# Fitting an antibody Fv to an XRE family regulator

The site on this XRE family transcriptional regulator from Cyanophyceae poses a mixed chemical problem. Acidic and basic side chains lie among aromatic rings, and loops expose backbone groups between helices. A binder has to cover greasy surface while finding partners for the polar groups it buries.

Target sequence: MELDEFLRHWDVSREELAFICDCSLTTVNHWFSQGVDQRIPSEKHKQRLALAHHIWTAIQTEPEYLQKLRDVYYQKRRRNPAK

Starting antibody Fv: VH: QVQLQQSDAELVKPGASVKISCKASGYGFTLRRMHWVKQKPEQGLEWIGYIRPRKGTAKYNEKFKGKATLTADKSSSTAYMQLNSLTSEDSAVYFCKMHPGEYWGQGTTLTVSS VL: DIVMTQSQKFMSTSLGNRVSVTCKASQNVRNFLAWFQQKPGQSPKTLIYSATTRKSGVPDRFTGSGSGTDFTLTINNVQSEDLAEYFCQQSYDFRETFGGGTKLEIK

Folding the sequences together gives this model.
Amino acid sequence: MELDEFLRHWDVSREELAFICDCSLTTVNHWFSQGVDQRIPSEKHKQRLALAHHIWTAIQTEPEYLQKLRDVYYQKRRRNPAK
Amino acid sequence: QVQLQQSDAELVKPGASVKISCKASGYGFTLRRMHWVKQKPEQGLEWIGYIRPRKGTAKYNEKFKGKATLTADKSSSTAYMQLNSLTSEDSAVYFCKMHPGEYWGQGTTLTVSS
Amino acid sequence: DIVMTQSQKFMSTSLGNRVSVTCKASQNVRNFLAWFQQKPGQSPKTLIYSATTRKSGVPDRFTGSGSGTDFTLTINNVQSEDLAEYFCQQSYDFRETFGGGTKLEIK
């Protein structure tokens, strides 16, 4: 599944993409870079995006790793409101 | 399973406003988009807009800009649509629909009558 | 906006027959197409998403096919409970658009 296709379905952060794709945040950031520094997700990354899409569309309970990422996000917001 | 529970049918007078709710159960409220759809028996299905609950940002069909206002409350997993300056043309069934997965609410009938 | 066209507004068939409902997009929507069934006084029920994937609990006799601009919902072995209106919907663009619907009647 292409990155743009995945993002048409799911509202995820770059940290969540890194977790889904089993890669560094630096790698994910290169996917959104402009110009010559832009990198494209590998076939392995695209396979992980497709798997996440299929599972998340079918399952009833939020995966534990997304709960943990969401909890970190909300804690960050509470400590630094208006940022 | 994701379930969408909408607020009850409304009977209102012209010129009033109404706020329809859509409560999501199951996962993915902040990962998904909540769409709103209008249905009149002879006019088919008409897309109103969507809300991104994570950021609270909405996008609208041009036809419904100024008519509809979409909001969301992440803590209650509830999306809202406010319809303003109601006329008889606003009488319809309104659905929330969550994408991806294409989960539909049960619908909320709005009747605008003198 | 992406226009979704269902050229047949009414279809009539008999129990046990096969029927095909068609949907055409005004531009390439890849596989971002859903089919749903709506009975009078009820909310829509999703049958197919991603053009070909049956939603959980939908009978095998419902099959989605096509990609790009031309899509088909096939109902095999039509049952009496299949009396409904059938809609296609694209989600390729954020401005979701719907086909005009096809009403299936059973003789």

Binder residues are marked HC (heavy chain) or LC (light chain), and unmarked residues belong to the target. Numbering is sequential along each chain and follows no antibody scheme. Each candidate carries one mutation and is compared with the incumbent, the best design so far. All structures, and every gain, loss or tie described here, come from computation rather than measurement.

## 1. LC T53N

LC Thr53, in CDR-L2, has no steady contact with the target. With asparagine there, the candidate ranks level with the starting design, which remains the incumbent. The new residue finds no partner either, so the swap probably lies too far from the target to matter.

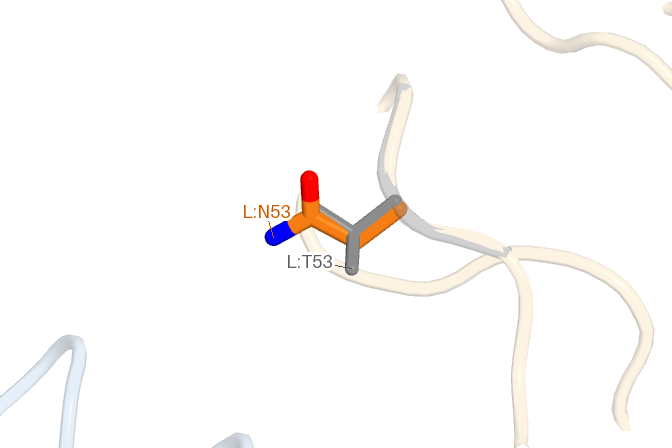
LC T53N, with the old binder laid onto the new pose and no target residue near enough to draw; in close-ups the old side chain is gray, the new one orange and target residues blue. Each close-up shows one of several predicted models, with close polar atoms joined by dashes; the discussion ignores those that don't recur across predictions.

## 2. LC Y92W

In CDR-L3, LC Tyr92 rests against helical Arg8 and hydrogen-bonds to it through its own backbone. The modelled interface improves with tryptophan, and this candidate becomes the incumbent. Both contacts survive and LC Phe94 also reaches Arg8, although LC Arg30 loses its salt bridge to Glu5. The broader indole ring may offer a better face for the arginine to lie against.

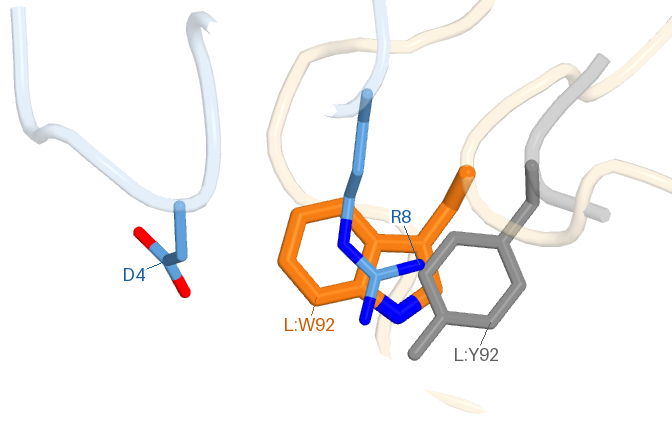
LC Y92W, shown with target Asp4 and Arg8.

## 3. HC R33D

HC Arg33 of CDR-H1 hydrogen-bonds to the backbone of Arg8. Substituting aspartate makes the candidate rank lower. The new side chain only grazes Arg8, the pose shifts, and HC His99 comes away from His9. A carboxylate is probably an awkward neighbour for backbone carbonyl oxygens, which also seek hydrogen-bond donors.

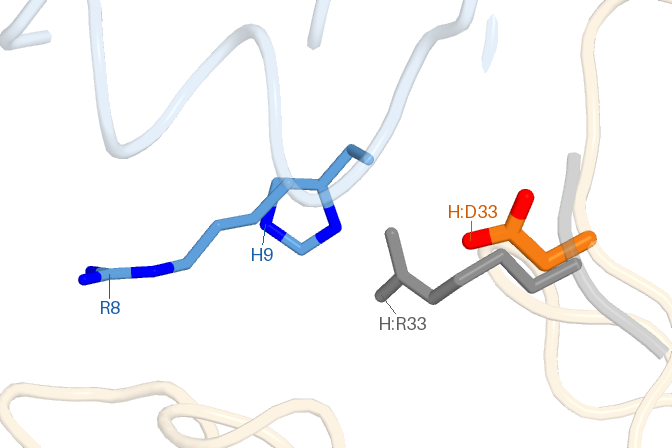
HC R33D, shown with target Arg8 and His9.

## 4. HC L31P

HC Leu31, also in CDR-H1, lies against Trp10 and Trp56 and shares a main-chain hydrogen bond with Asp11. Proline leaves the ranking essentially unchanged and is not adopted. It gives up Trp56 but keeps the Trp10 contact and the bond to Asp11, which may matter more than the leucine's reach.

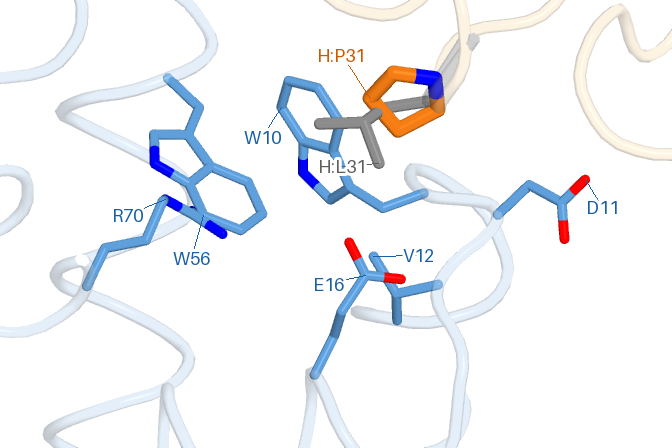
HC L31P, shown with target residues including Trp10, Asp11 and Trp56.

## 5. HC R54Y

From CDR-H2, HC Arg54 lies along Asp11, hydrogen-bonds to its backbone and forms a salt bridge with Glu16. With tyrosine, the modelled interaction gets weaker. The pose moves and the ring settles against Ser13 and Tyr74. That packing apparently cannot repay the loss of a positive charge between acidic residues.

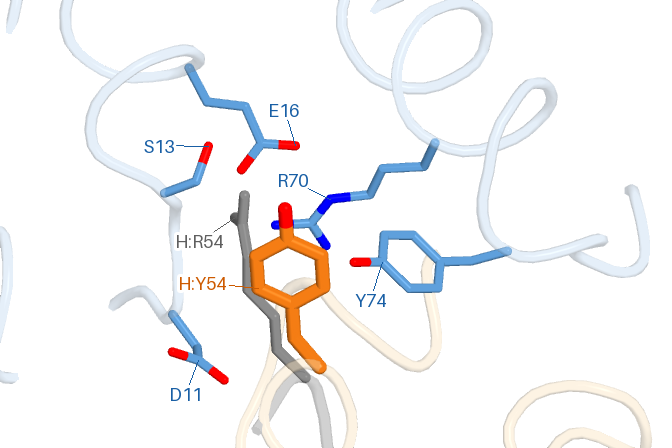
HC R54Y, with the old binder laid onto the new pose, among target residues including Asp11, Ser13, Glu16 and Tyr74.

## 6. HC R54Q

Here glutamine replaces the arginine that links the Asp11 backbone and Glu16. The candidate ranks worse than the incumbent. HC Gln54 merely brushes Asp11, and the salt bridge is gone. Polarity alone seems insufficient, since the amide lacks both arginine's length and its charge.

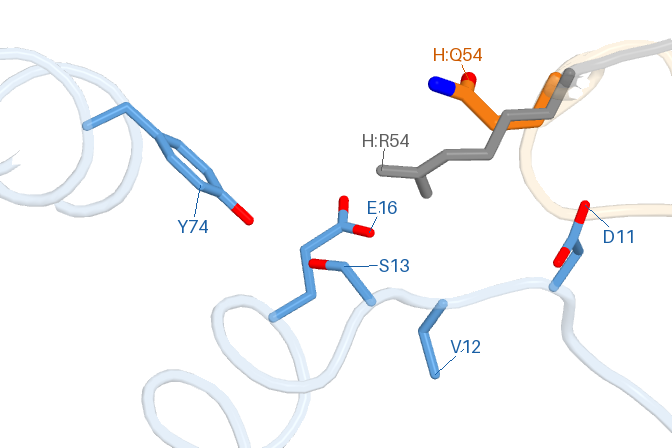
HC R54Q, shown with target residues including Asp11 and Glu16.

## 7. HC R32L

HC Arg32 in CDR-H1 touches Trp10 and hydrogen-bonds to the backbone of Trp56. The leucine candidate ranks about the same, so the incumbent stays. Leucine makes no lasting contact, but HC Tyr27 picks up Trp10 and HC Val2 engages Gln60. These adjustments may offset what is lost.

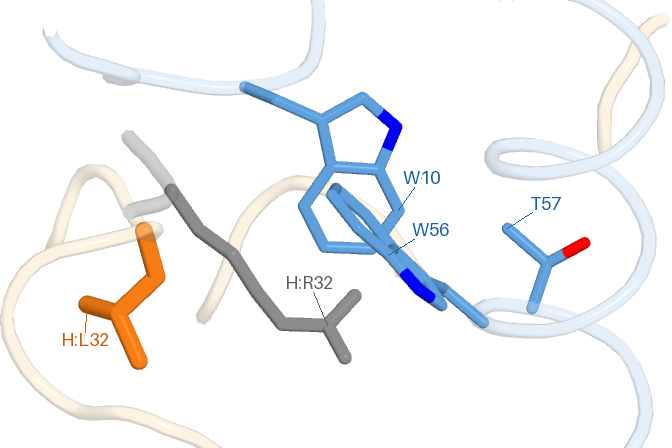
HC R32L, shown with target Trp10, Trp56 and Thr57.

## 8. HC Y103Q

HC Tyr103, in CDR-H3, hydrogen-bonds to the backbone of Thr57. Changing it to glutamine makes little difference to the ranking, and the mutation is set aside. The glutamine has no steady partner on the target, suggesting that this particular hydrogen bond contributes little.

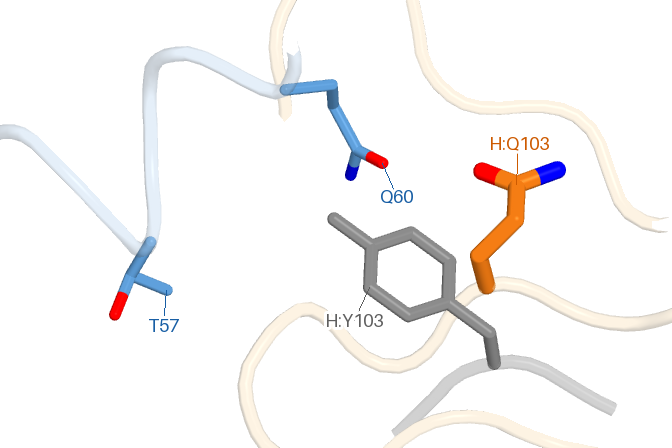
HC Y103Q, shown with target Thr57 and Gln60.

## 9. HC Y27W

HC Tyr27 of CDR-H1 sits against Trp56 and Glu62, where a target helix runs into a loop. With tryptophan, the modelled interaction gets much stronger, and the mutation joins LC Y92W in the incumbent. The indole contacts Trp56 and the whole stretch from Ile59 to Pro63, and hydrogen-bonds to the Ile59 backbone. It probably fills this corner better than tyrosine, while its ring NH can satisfy a carbonyl. HC Leu31 and HC Arg32 give up their own contacts with Trp56.

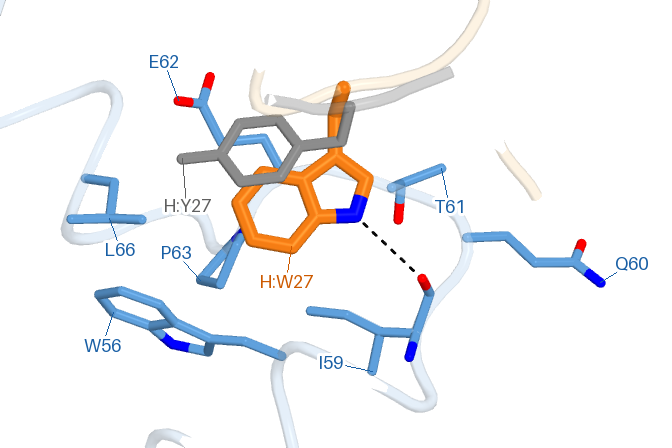
HC Y27W, shown with target Trp56, Ile59 through Pro63, and Leu66.

## 10. HC T30E

HC Thr30, in CDR-H1, makes only glancing contact with Asp11. The glutamate candidate ranks higher and takes over as incumbent. HC Glu30 lies against the target's Tyr74 and hydrogen-bonds to it. Framework HC Lys74 also bonds to that tyrosine, and HC Arg54 meets Tyr73. The longer side chain likely helps by extending the interface onto this helix, where a tyrosine hydroxyl makes a good donor for a carboxylate.

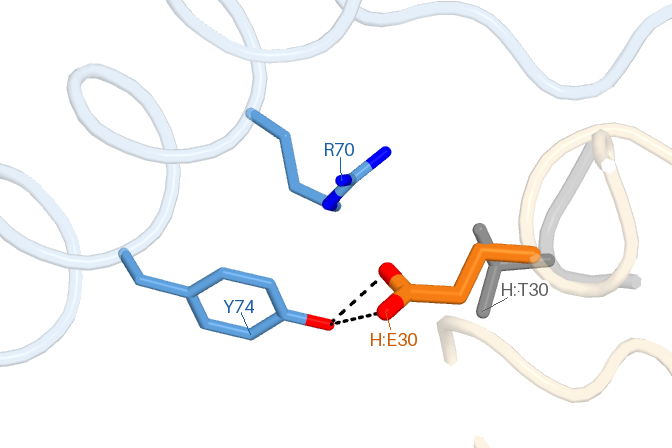
HC T30E, shown with target Arg70 and Tyr74.

## 11. HC L31Y

In the incumbent, HC Leu31 touches Trp10, Val12 and Leu66 and retains its main-chain bond to Asp11. Tyrosine ranks neither better nor worse and is not kept. It preserves that bond and the Leu66 contact, trading Trp10 and Val12 for a hydrogen bond to Arg70. As with proline, the constant is the backbone bond, which may explain this position's tolerance.

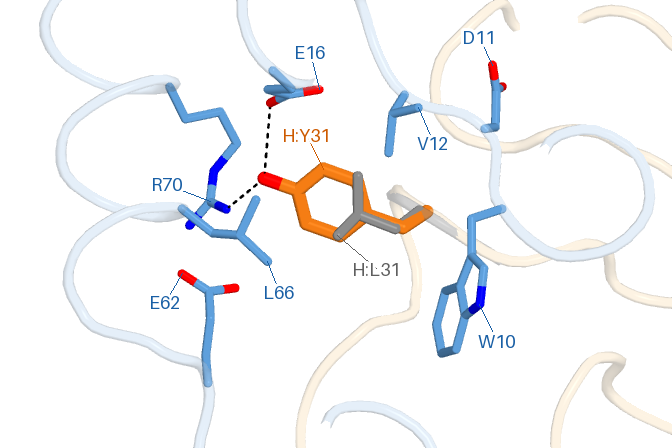
HC L31Y, shown with target residues including Trp10, Asp11, Val12, Leu66 and Arg70.

## 12. HC K55Y

HC Lys55 in CDR-H2 forms a salt bridge with Asp11. The modelled interface deteriorates when tyrosine takes its place. The ring rests on Asp11 and HC Arg33 gains a salt bridge there, but HC Trp27 loses Gln60 and HC Glu30 no longer packs against Tyr74. A neutral ring is probably a poor substitute for a flexible cation beside this carboxylate.

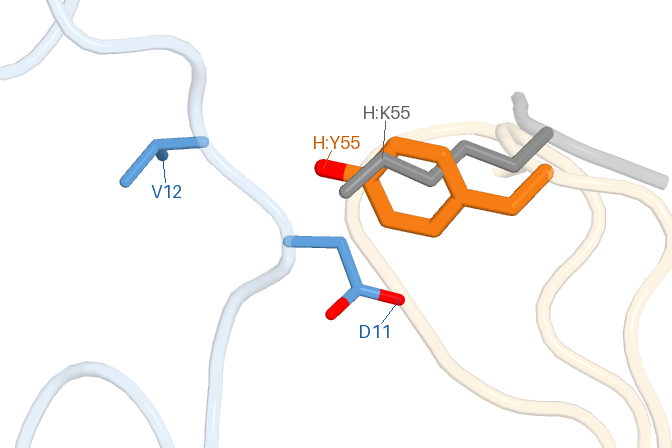
HC K55Y, shown with target Asp11 and Val12.

## 13. HC P100D

HC Pro100 of CDR-H3 nestles against His9 and Trp10. With aspartate, the candidate ranks lower. The new residue scarcely reaches His9, and LC Phe32 loses that histidine too. The likely cost is replacing nonpolar cover for these rings with a charge that prefers water.

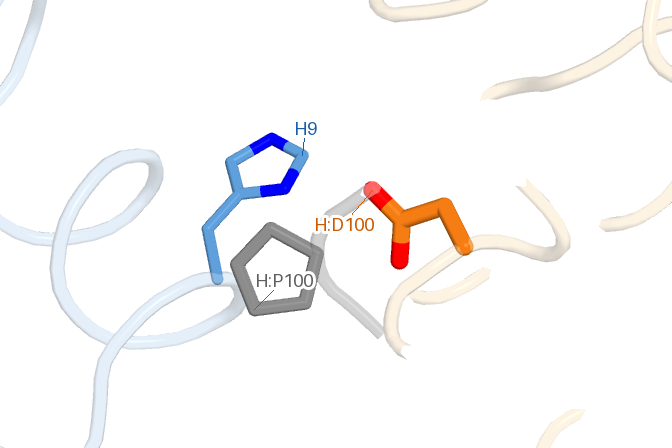
HC P100D, with the old binder laid onto the new pose, beside target His9.

## 14. HC Y103I

By now HC Tyr103 only skims Thr57 and Gln60. Isoleucine at this position makes the modelled interaction weaker. It has no steady target contact, and elsewhere HC Trp27 loses Trp10 and HC Arg52 loses its salt bridge to Asp11. Glutamine also lost that bridge in an earlier incumbent without penalty, so the contacts do not readily explain the result.

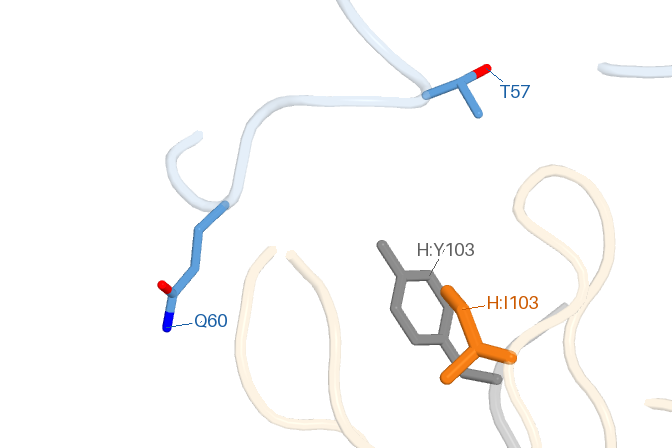
HC Y103I, shown with target Thr57 and Gln60.

## 15. HC R52Y

HC Arg52, another CDR-H2 residue, is salt-bridged to Asp11. The tyrosine candidate ranks worse. Its ring touches Asp11 without pairing with the charge, and the HC Arg54 contact with Tyr73 and the HC Lys74 bond to Tyr74 both lapse. This again suggests that Asp11 is better served by cations than by aromatic bulk.

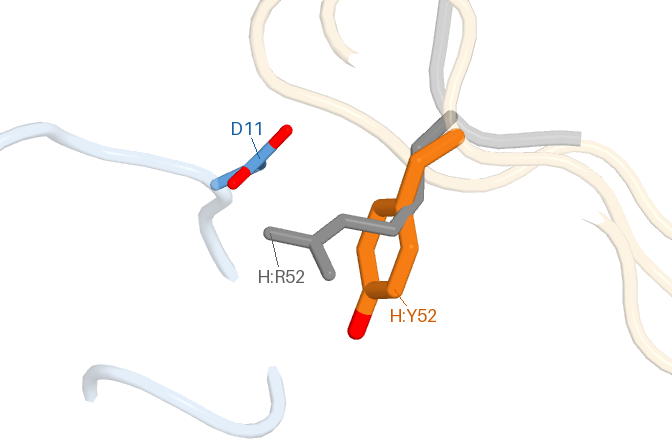
HC R52Y, shown with target Asp11.

## 16. HC R33G

Glycine removes the side chain with which HC Arg33 hydrogen-bonds to the Arg8 backbone. The ranking holds steady, and the incumbent is retained. HC Gly33 makes no stable contact, so the arginine's bond appears dispensable. The earlier penalty for aspartate therefore probably reflects the added acid more than the missing arginine.

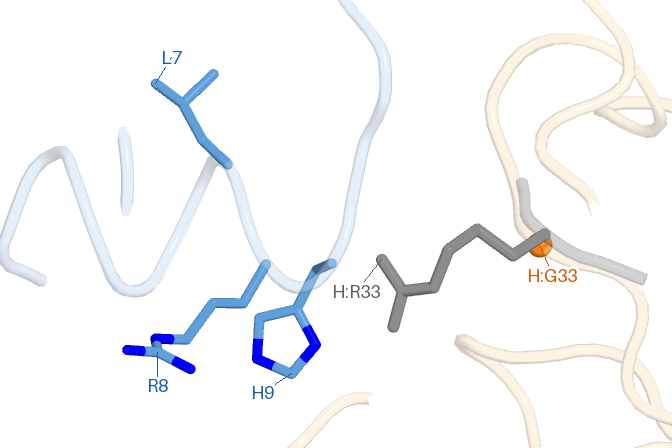
HC R33G, shown with target Leu7, Arg8 and His9.

## 17. HC R54E

This mutation reverses the charge of HC Arg54, which bonds to the Asp11 backbone, pairs with Glu16 and now touches Tyr73. The modelled interface deteriorates sharply. Glutamate finds no steady partner, the pose shifts, and the hydrogen bonds from HC Trp27 to Ile59 and HC Glu30 to Tyr74 disappear. Repulsion from Asp11 and Glu16 would explain why an acid fares worse here than the neutral substitutions did.

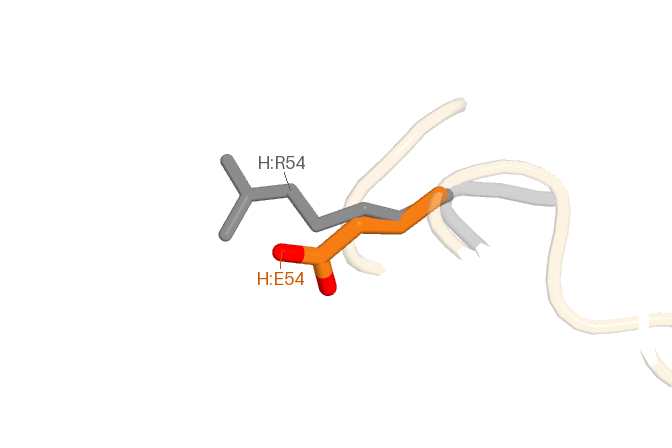
HC R54E, with the old binder laid onto the new pose and no target residue near enough to draw.

## 18. HC P100V

Valine replaces HC Pro100, which covers His9 and Trp10. The candidate ranks on a par with the incumbent and is not carried forward. HC Val100 keeps both contacts. Taken with the aspartate result, this suggests a need for a compact nonpolar side chain rather than proline specifically.

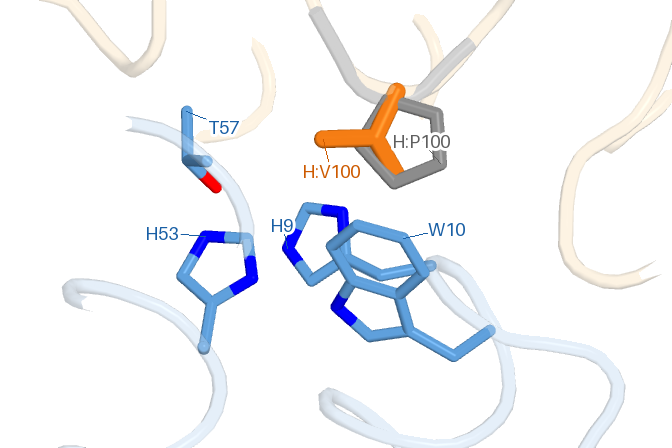
HC P100V, shown with target His9, Trp10, His53 and Thr57.

## The resulting design

The best design combines LC Y92W, HC Y27W and HC T30E. It ranks far higher than the start, and its interface is predicted with confidence.

Final sequence: VH: QVQLQQSDAELVKPGASVKISCKASGWGFELRRMHWVKQKPEQGLEWIGYIRPRKGTAKYNEKFKGKATLTADKSSSTAYMQLNSLTSEDSAVYFCKMHPGEYWGQGTTLTVSS VL: DIVMTQSQKFMSTSLGNRVSVTCKASQNVRNFLAWFQQKPGQSPKTLIYSATTRKSGVPDRFTGSGSGTDFTLTINNVQSEDLAEYFCQQSWDFRETFGGGTKLEIK

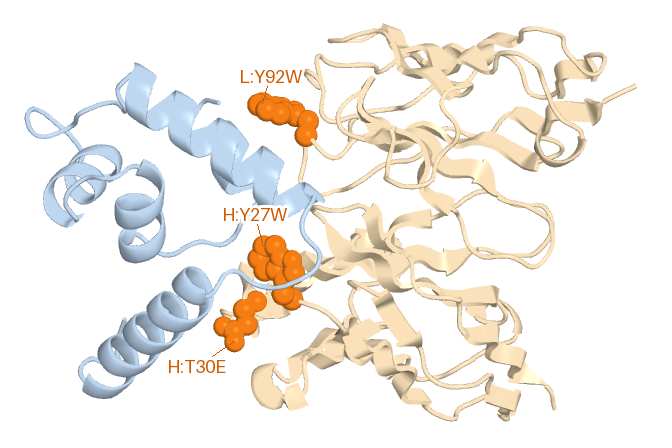
The whole final complex, with the target pale blue, the binder pale orange and the side chains that differ from the start as orange spheres.

## What this target wants

The predictions favor tryptophan at HC 27 above all, filling the corner around Trp56, Ile59 and Glu62 and bonding to the loop backbone. They also favor tryptophan at LC 92 against Arg8, and glutamate at HC 30 to reach Tyr74. The acidic patch of Asp11 and Glu16 is best met by the cations HC Arg52, HC Arg54 and HC Lys55, while His9 and Trp10 suit a compact nonpolar residue at HC 100.

HC 31 accepts varied side chains that preserve its backbone bond to Asp11, and the arginines at HC 32 and HC 33 each appear individually dispensable. The models disfavor tyrosine in place of the CDR-H2 cations, glutamine at HC 54, isoleucine at HC 103, and acids at HC 33, HC 100 and especially HC 54.